Biochemist: What is the target, and where does the binder sit?

Structural biologist: It is a GntR-type helix-turn-helix domain-containing protein from Deinococcus, possibly just one domain of it. The site spans helices and neighbouring strands and loops. Every structure and binding effect here comes from prediction rather than measurement.

Biochemist: The target sequence is: MLHLRVDPHSGIPIYLQILTTIKDAIEHGVLRQGDTLPTVRQLATEHRIAPNTVMKAYSELQREGLIESRPGVGTVIIAPSTTTRDLRVNSAIEHFRDAALRLRGLGVPRTTLQEVLSETYGTEEP

The starting 66-residue minibinder is: SRDELLEKLRNSPDFRDYFQLFLNQFGGEFGKPDVTVEDVLRDPEYAAPLVEEFLQEFPDEIYEID

Predicted structure:
Amino acid sequence: MLHLRVDPHSGIPIYLQILTTIKDAIEHGVLRQGDTLPTVRQLATEHRIAPNTVMKAYSELQREGLIESRPGVGTVIIAPSTTTRDLRVNSAIEHFRDAALRLRGLGVPRTTLQEVLSETYGTEEP
Amino acid sequence: SRDELLEKLRNSPDFRDYFQLFLNQFGGEFGKPDVTVEDVLRDPEYAAPLVEEFLQEFPDEIYEID
Repeated sequence: MLHLRVDPHSGIPIYLQILTTIKDAIEHGVLRQGDTLPTVRQLATEHRIAPNTVMKAYSELQREGLIESRPGVGTVIIAPSTTTRDLRVNSAIEHFRDAALRLRGLGVPRTTLQEVLSETYGTEEP
Repeated sequence: SRDELLEKLRNSPDFRDYFQLFLNQFGGEFGKPDVTVEDVLRDPEYAAPLVEEFLQEFPDEIYEID
């Protein structure tokens, strides 16, 4: 079952929280090919989110080939064309983007983020 | 506006995909679960309440989607 938790105070756009949660669920096998997502209206009502925010997340998932909308059936997970490793990498990139957006919202300068990234690659042993 | 929406549907494949997603998600609420973008382009009055719902809930998407 999809466990969506939305934090409007996190500094991360709500649509991106939805997108990341669904991608993680696909990566970890919680959502599989043929599983359905709640309708936009159902999810928006349940979590008190604007429908256009949910639509934005669903449209991005559709553009990436991860879902399709089927009249009368709802929104269905489709088989990713990518490998499990690719799904894990893509999910990790989205989590990194989320973190960077939070830091930008707190006013952290770009150069600080660049320094942190450089340290990450230079600090770890192979 | 409705005229701007119809023009965008004619000229933007990405907006057509977005609008078709909207129709699939919301069409059943208006008794038209199988309505397509082509149905709306052929006869904008066929699903007029659904078009109005889009304009109320998603007006900015006409300009934000290329």

How do they meet?

Structural biologist: Mostly through binder helix 2. Its Y18, L21 and F26 gather around target M55, while N24 and Q25 make hydrogen bonds. Binder E29 and E53 pair with target R41, and F58, in helix 4, rests against target P51, N52 and M55.

Biochemist: The first candidate combines L21E, Q25N, F26Y and E53Y. How does it fare?

Structural biologist: Predicted affinity decreases sharply, and no reliable pose emerges. Putting a charge where leucine meets target M55 and Y58 could be costly, as could removing an acid from target R41, but the substitutions cannot be separated.

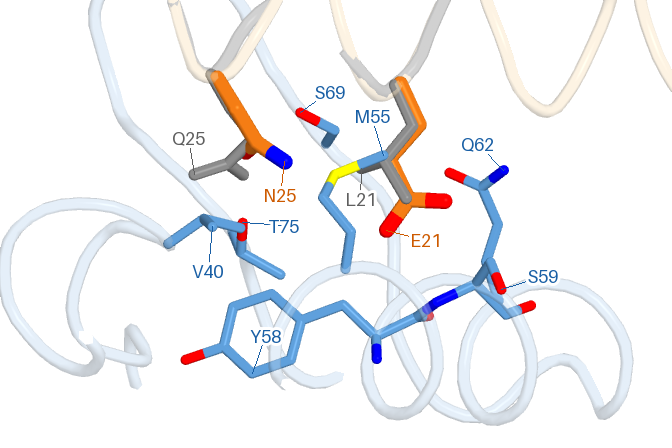
Q25N and L21E, laid onto the earlier pose near target V40, M55 and Y58, with old side chains gray, new ones orange and target residues blue. These views use one predicted model apiece and draw its polar contacts as dashes; only those that persist from model to model count as bonds in the text.

Biochemist: What about F26I with E29D?

Structural biologist: A large predicted loss. Aspartate keeps the salt bridge to target R41, but isoleucine touches only R41, whereas phenylalanine also reaches V40 and M55. Losing the ring may matter, though the shorter acid could contribute.

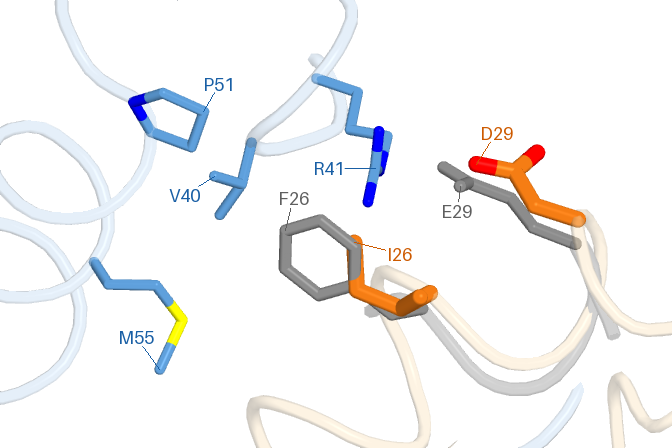
F26I and E29D beside target V40, R41 and M55.

Biochemist: And Q25L alone?

Structural biologist: It is expected to be a much weaker binder, with no dependable pose. Glutamine hydrogen-bonds to the target's V40 backbone and T75. Leucine's side chain cannot, which suggests this position needs a polar group.

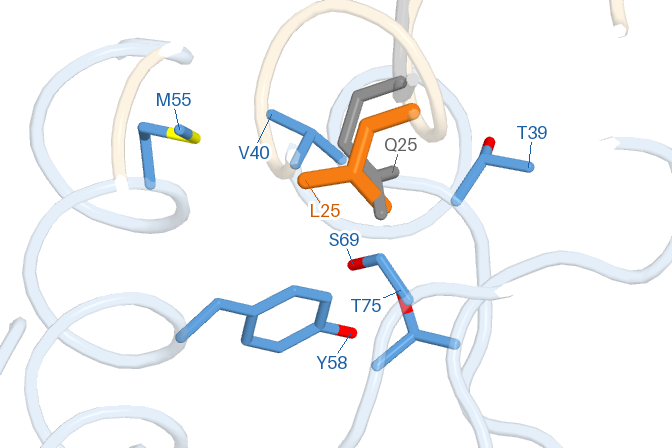
Q25L near target V40 and T75.

Biochemist: Next come N24V and, in helix 4, V51I.

Structural biologist: Predicted affinity increases, making this the running best. Valine gives up asparagine's hydrogen bonds to target S69 but nestles against S69, R70, P71 and G74. Binder loop residues P33 and T36 gain a backbone hydrogen bond to target G72 and packing on P71, respectively, while Q25 loses target T75 and F58 loses target P51. Binder position 51 has no lasting contact either way, so valine's fit is the likelier cause, though it isn't isolated.

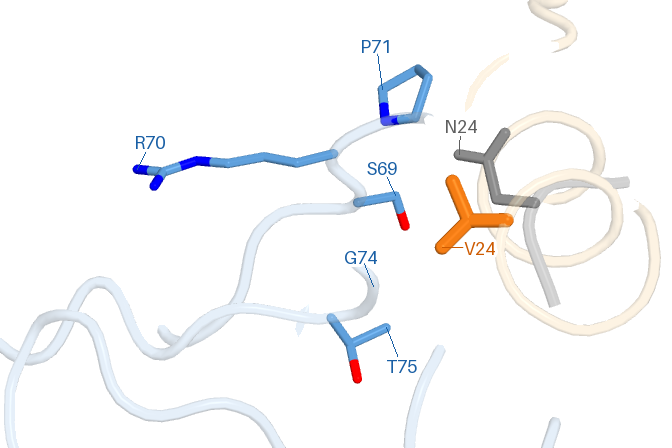
N24V against target S69, R70, P71 and G74.

Biochemist: On that background, what do L21I, V24F, F26H and E29N do?

Structural biologist: They are predicted to impair binding severely, leaving the placement uncertain. Three nonpolar contact residues change shape and an acid facing target R41 disappears, so no single cause stands out.

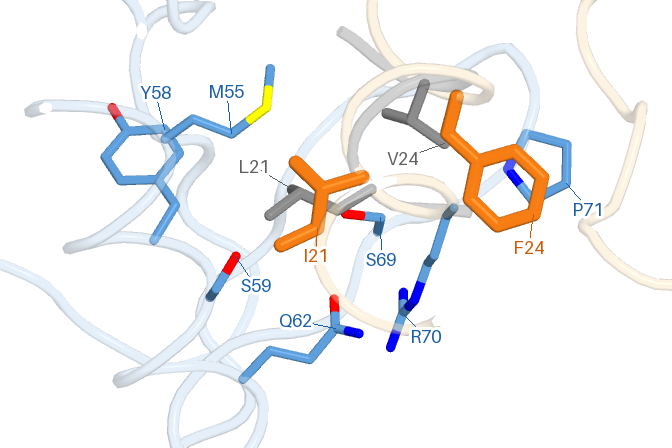
L21I and V24F near target M55, Y58, S69 and P71.

Biochemist: How does Y18K compare?

Structural biologist: It is far inferior by the score. Tyrosine lies against target M55 and S59, while lysine only grazes them and Q62. A flexible, charged chain is probably a poor replacement for that broad ring.

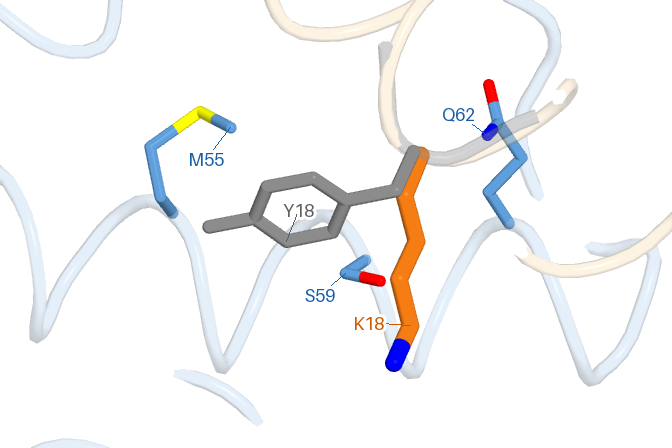
Y18K beside target M55, S59 and Q62.

Biochemist: Then L21F together with F58I?

Structural biologist: Predicted affinity falls steeply, and the model settles on no trustworthy pose. Phenylalanine may crowd leucine's place against target M55 and Y58, and isoleucine may cover target N52 and M55 less well than a ring. Either could be responsible.

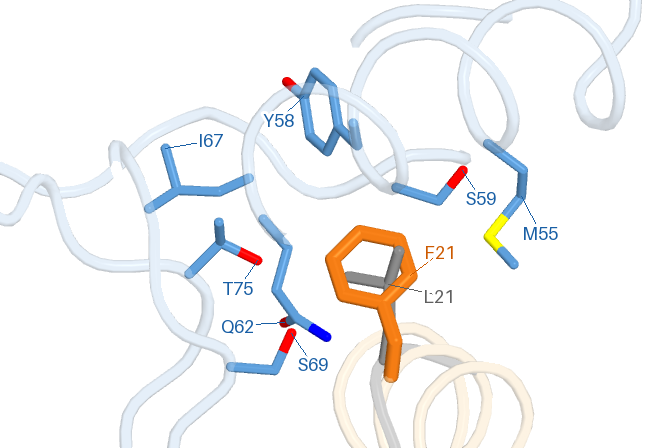
L21F near target M55, Y58 and S59.

Biochemist: What happens with V24A and F26Y?

Structural biologist: This is expected to be a far weaker binder. Alanine reaches only target S69, and tyrosine merely brushes V40, R41 and P51. Both positions lose packing, which seems to outweigh new contacts from binder Q25 to target T75 and binder E29 to target R41.

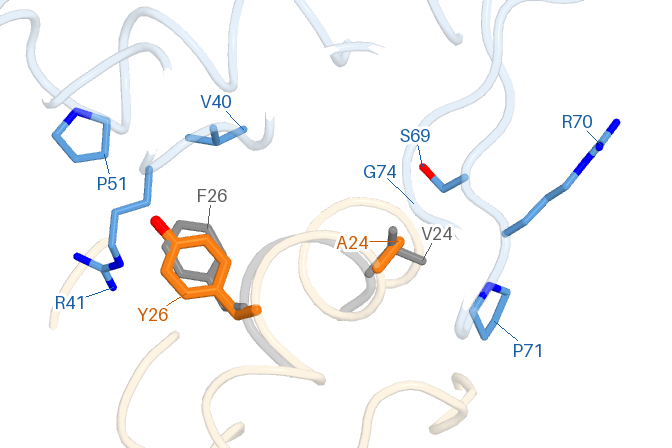
V24A and F26Y with target V40, R41, S69 and P71.

Biochemist: And D34E, in the loop?

Structural biologist: The prediction is essentially unchanged, so the running best stays. Aspartate hydrogen-bonds to the target's G72 backbone, while the longer glutamate only skims P71 and G72. That bond appears dispensable.

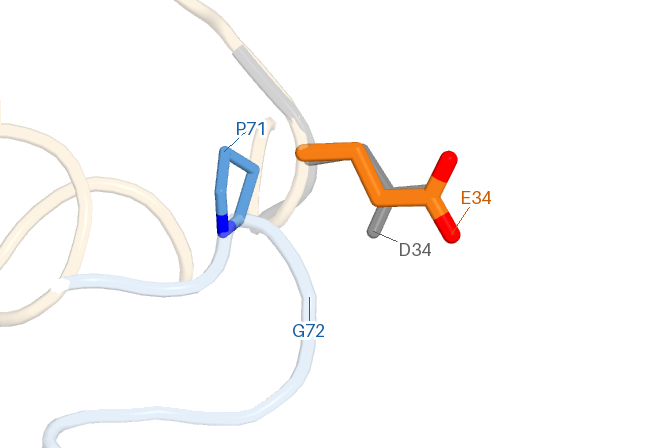
D34E beside target P71 and G72.

Biochemist: What does V24Q do?

Structural biologist: It brings a predicted loss. Glutamine keeps only target S69 among valine's partners, and binder P33 and T36 release target G72 and P71. Binder D14 gains a salt bridge to target R63 and Q25 regains target T75, apparently without compensating.

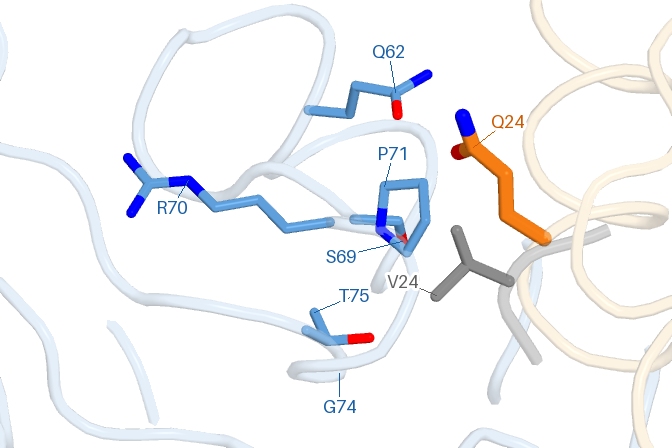
V24Q near target S69, R70, P71 and G74.

Biochemist: How about L21W?

Structural biologist: Predicted affinity decreases greatly. Yet tryptophan reaches further than leucine, touching target I67, E68, S69 and T75 and hydrogen-bonding to Q62. Meanwhile, binder D17 loses its backbone hydrogen bond to target Q62, and F26 leaves target M55. The bulky ring may disturb how the helix sits, so wider contact need not mean better fit.

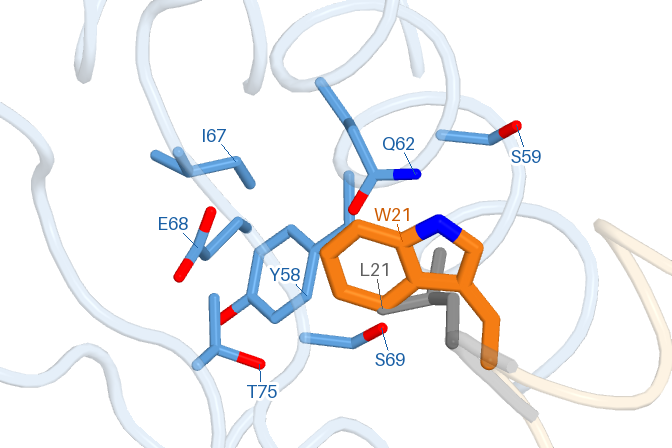
L21W among target Y58, Q62, I67 and S69.

Biochemist: And T36Y, in the loop?

Structural biologist: It is level with the running best by the score and isn't kept. Both side chains rest on target P71, and the ring finds no additional partner.

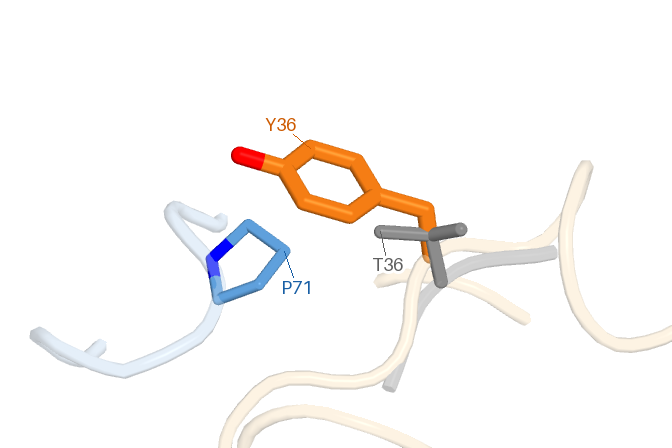
T36Y against target P71.

Biochemist: What of Y18E, V24I, F26Y and D34M together?

Structural biologist: A heavy predicted loss, without a credible pose. Replacing the ring on target M55 with a charge echoes Y18K, but the other substitutions prevent a firm attribution.

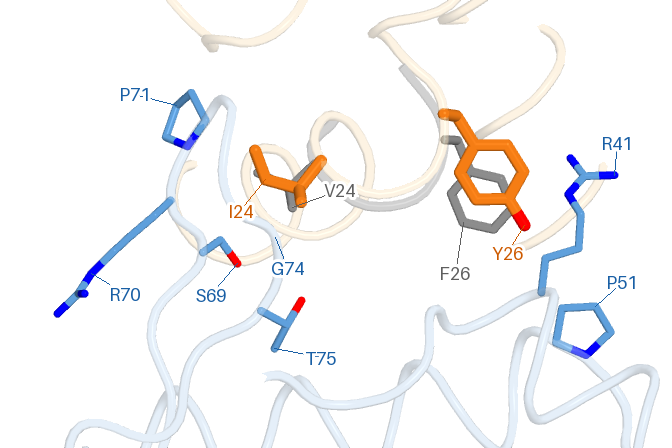
V24I and F26Y near target R41, P51, S69 and P71.

Biochemist: What does Q25N do by itself?

Structural biologist: It is predicted to improve binding and becomes the running best. Asparagine keeps the hydrogen bond to the target's V40 backbone, restores the one to T75, and trades packing on T39 for Y58. Binder E29 also settles against target R41, and F58 regains target P51. The shorter amide seems to fit more snugly, a benefit invisible in the first candidate's combination.

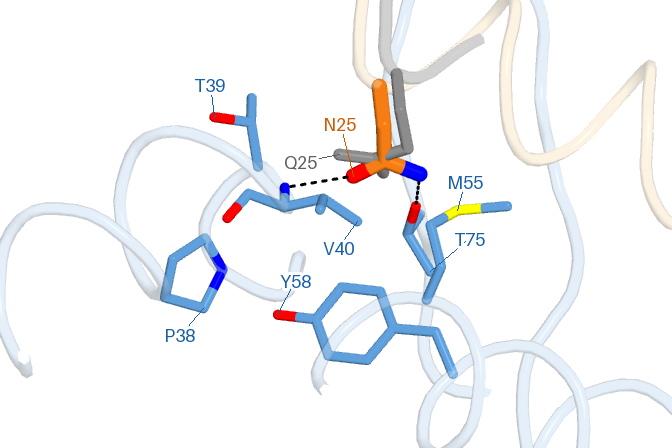
Q25N among target V40, Y58 and T75.

Biochemist: With that in place, how is V24F?

Structural biologist: Far inferior by the score. Phenylalanine touches target S69, R70 and P71 but misses valine's contact with G74, and binder T36 comes off target P71. The ring is probably too large for this spot.

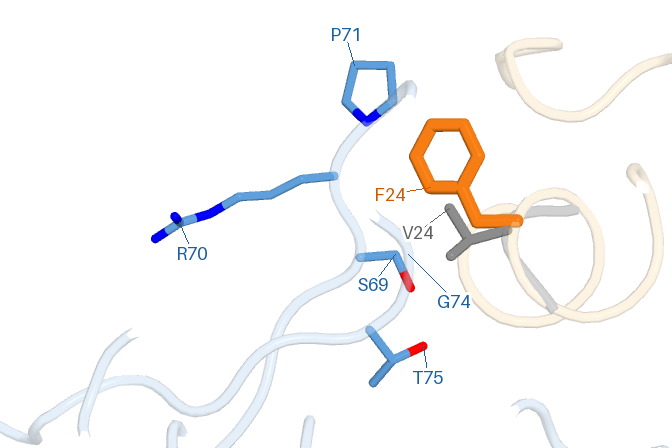
V24F beside target S69, P71 and G74.

Biochemist: Now F26Y, D34E, P59G and E61A?

Structural biologist: A predicted gain, and all are carried into the running best. Tyrosine keeps target V40 but loses R41, and glutamate now packs against target G72. In helix 4, binder position 59 has no steady contact before or after, and alanine drops a faint one with target N52. These contacts don't explain the gain. F26Y also appears in losing combinations and D34E alone was neutral, so neither can take the credit.

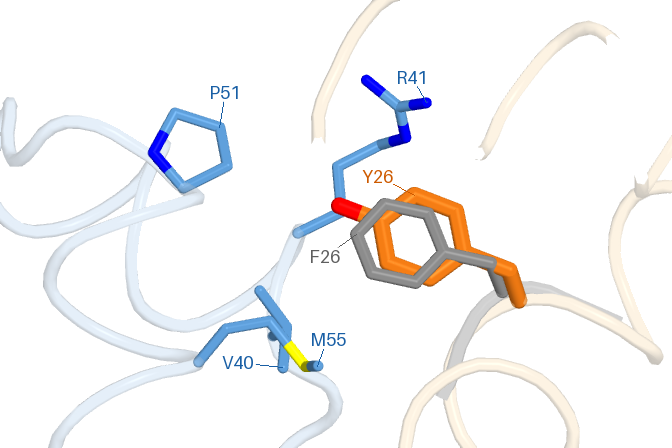
F26Y near target V40, R41 and M55.

Biochemist: And F58W?

Structural biologist: It is expected to be a weaker binder. Tryptophan touches the same target P51, N52 and M55, but binder E53 loses its salt bridge to target R41, even as Q20 gains packing on target S69. The larger ring may shift helix 4.

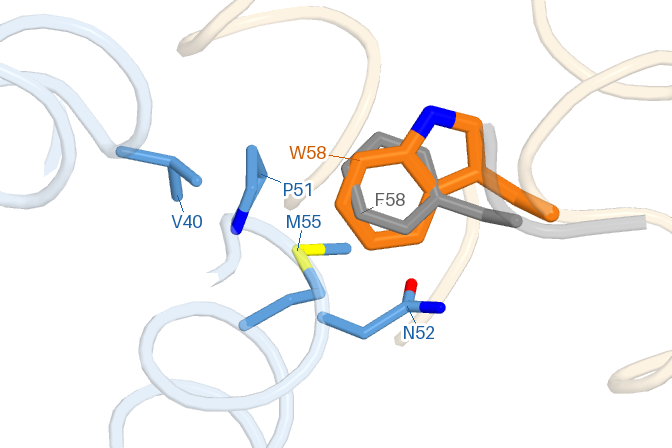
F58W against target P51, N52 and M55.

Biochemist: Which design is best overall?

Structural biologist: The one carrying N24V, Q25N, F26Y, D34E, V51I, P59G and E61A. It is far superior to the start by the score, with a confidently predicted interface.

Its sequence is: SRDELLEKLRNSPDFRDYFQLFLVNYGGEFGKPEVTVEDVLRDPEYAAPLIEEFLQEFGDAIYEID

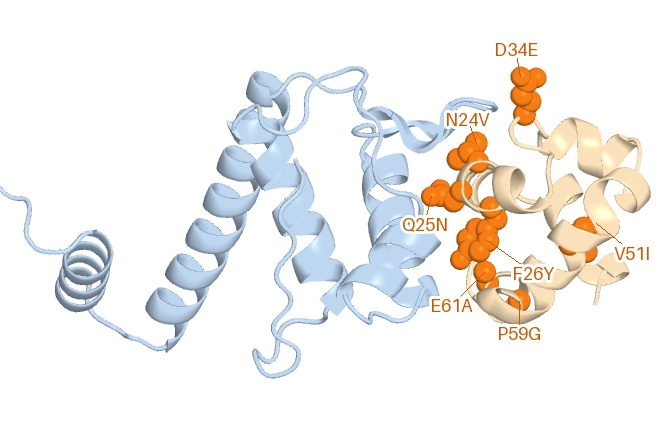
The final complex, with the target pale blue, the binder pale orange and side chains that differ from the start as orange spheres.

Biochemist: So what does this target want from a binder?

Structural biologist: The predictions favor a closely fitted helix 2. That means tyrosine at binder position 18 and leucine at 21 against target M55 and S59, compact valine at 24 against the target's S69 to G74 stretch, and asparagine at 25 bonding to the target's V40 backbone and T75.

With less isolated evidence, they favor an aromatic at binder 26 on target V40, and glutamates at binder 29 and 53 for target R41. Phenylalanine suits binder 58 better than tryptophan. Binder D14 and D17 add polar links to target R63 and Q62, and the binder loop lies along target P71 and G72, tolerating the single changes tried at 34 and 36.

On the binder, the predictions argue against lysine at 18, large rings at 21 or 24, a long polar chain at 24, and leucine in place of the amide at 25.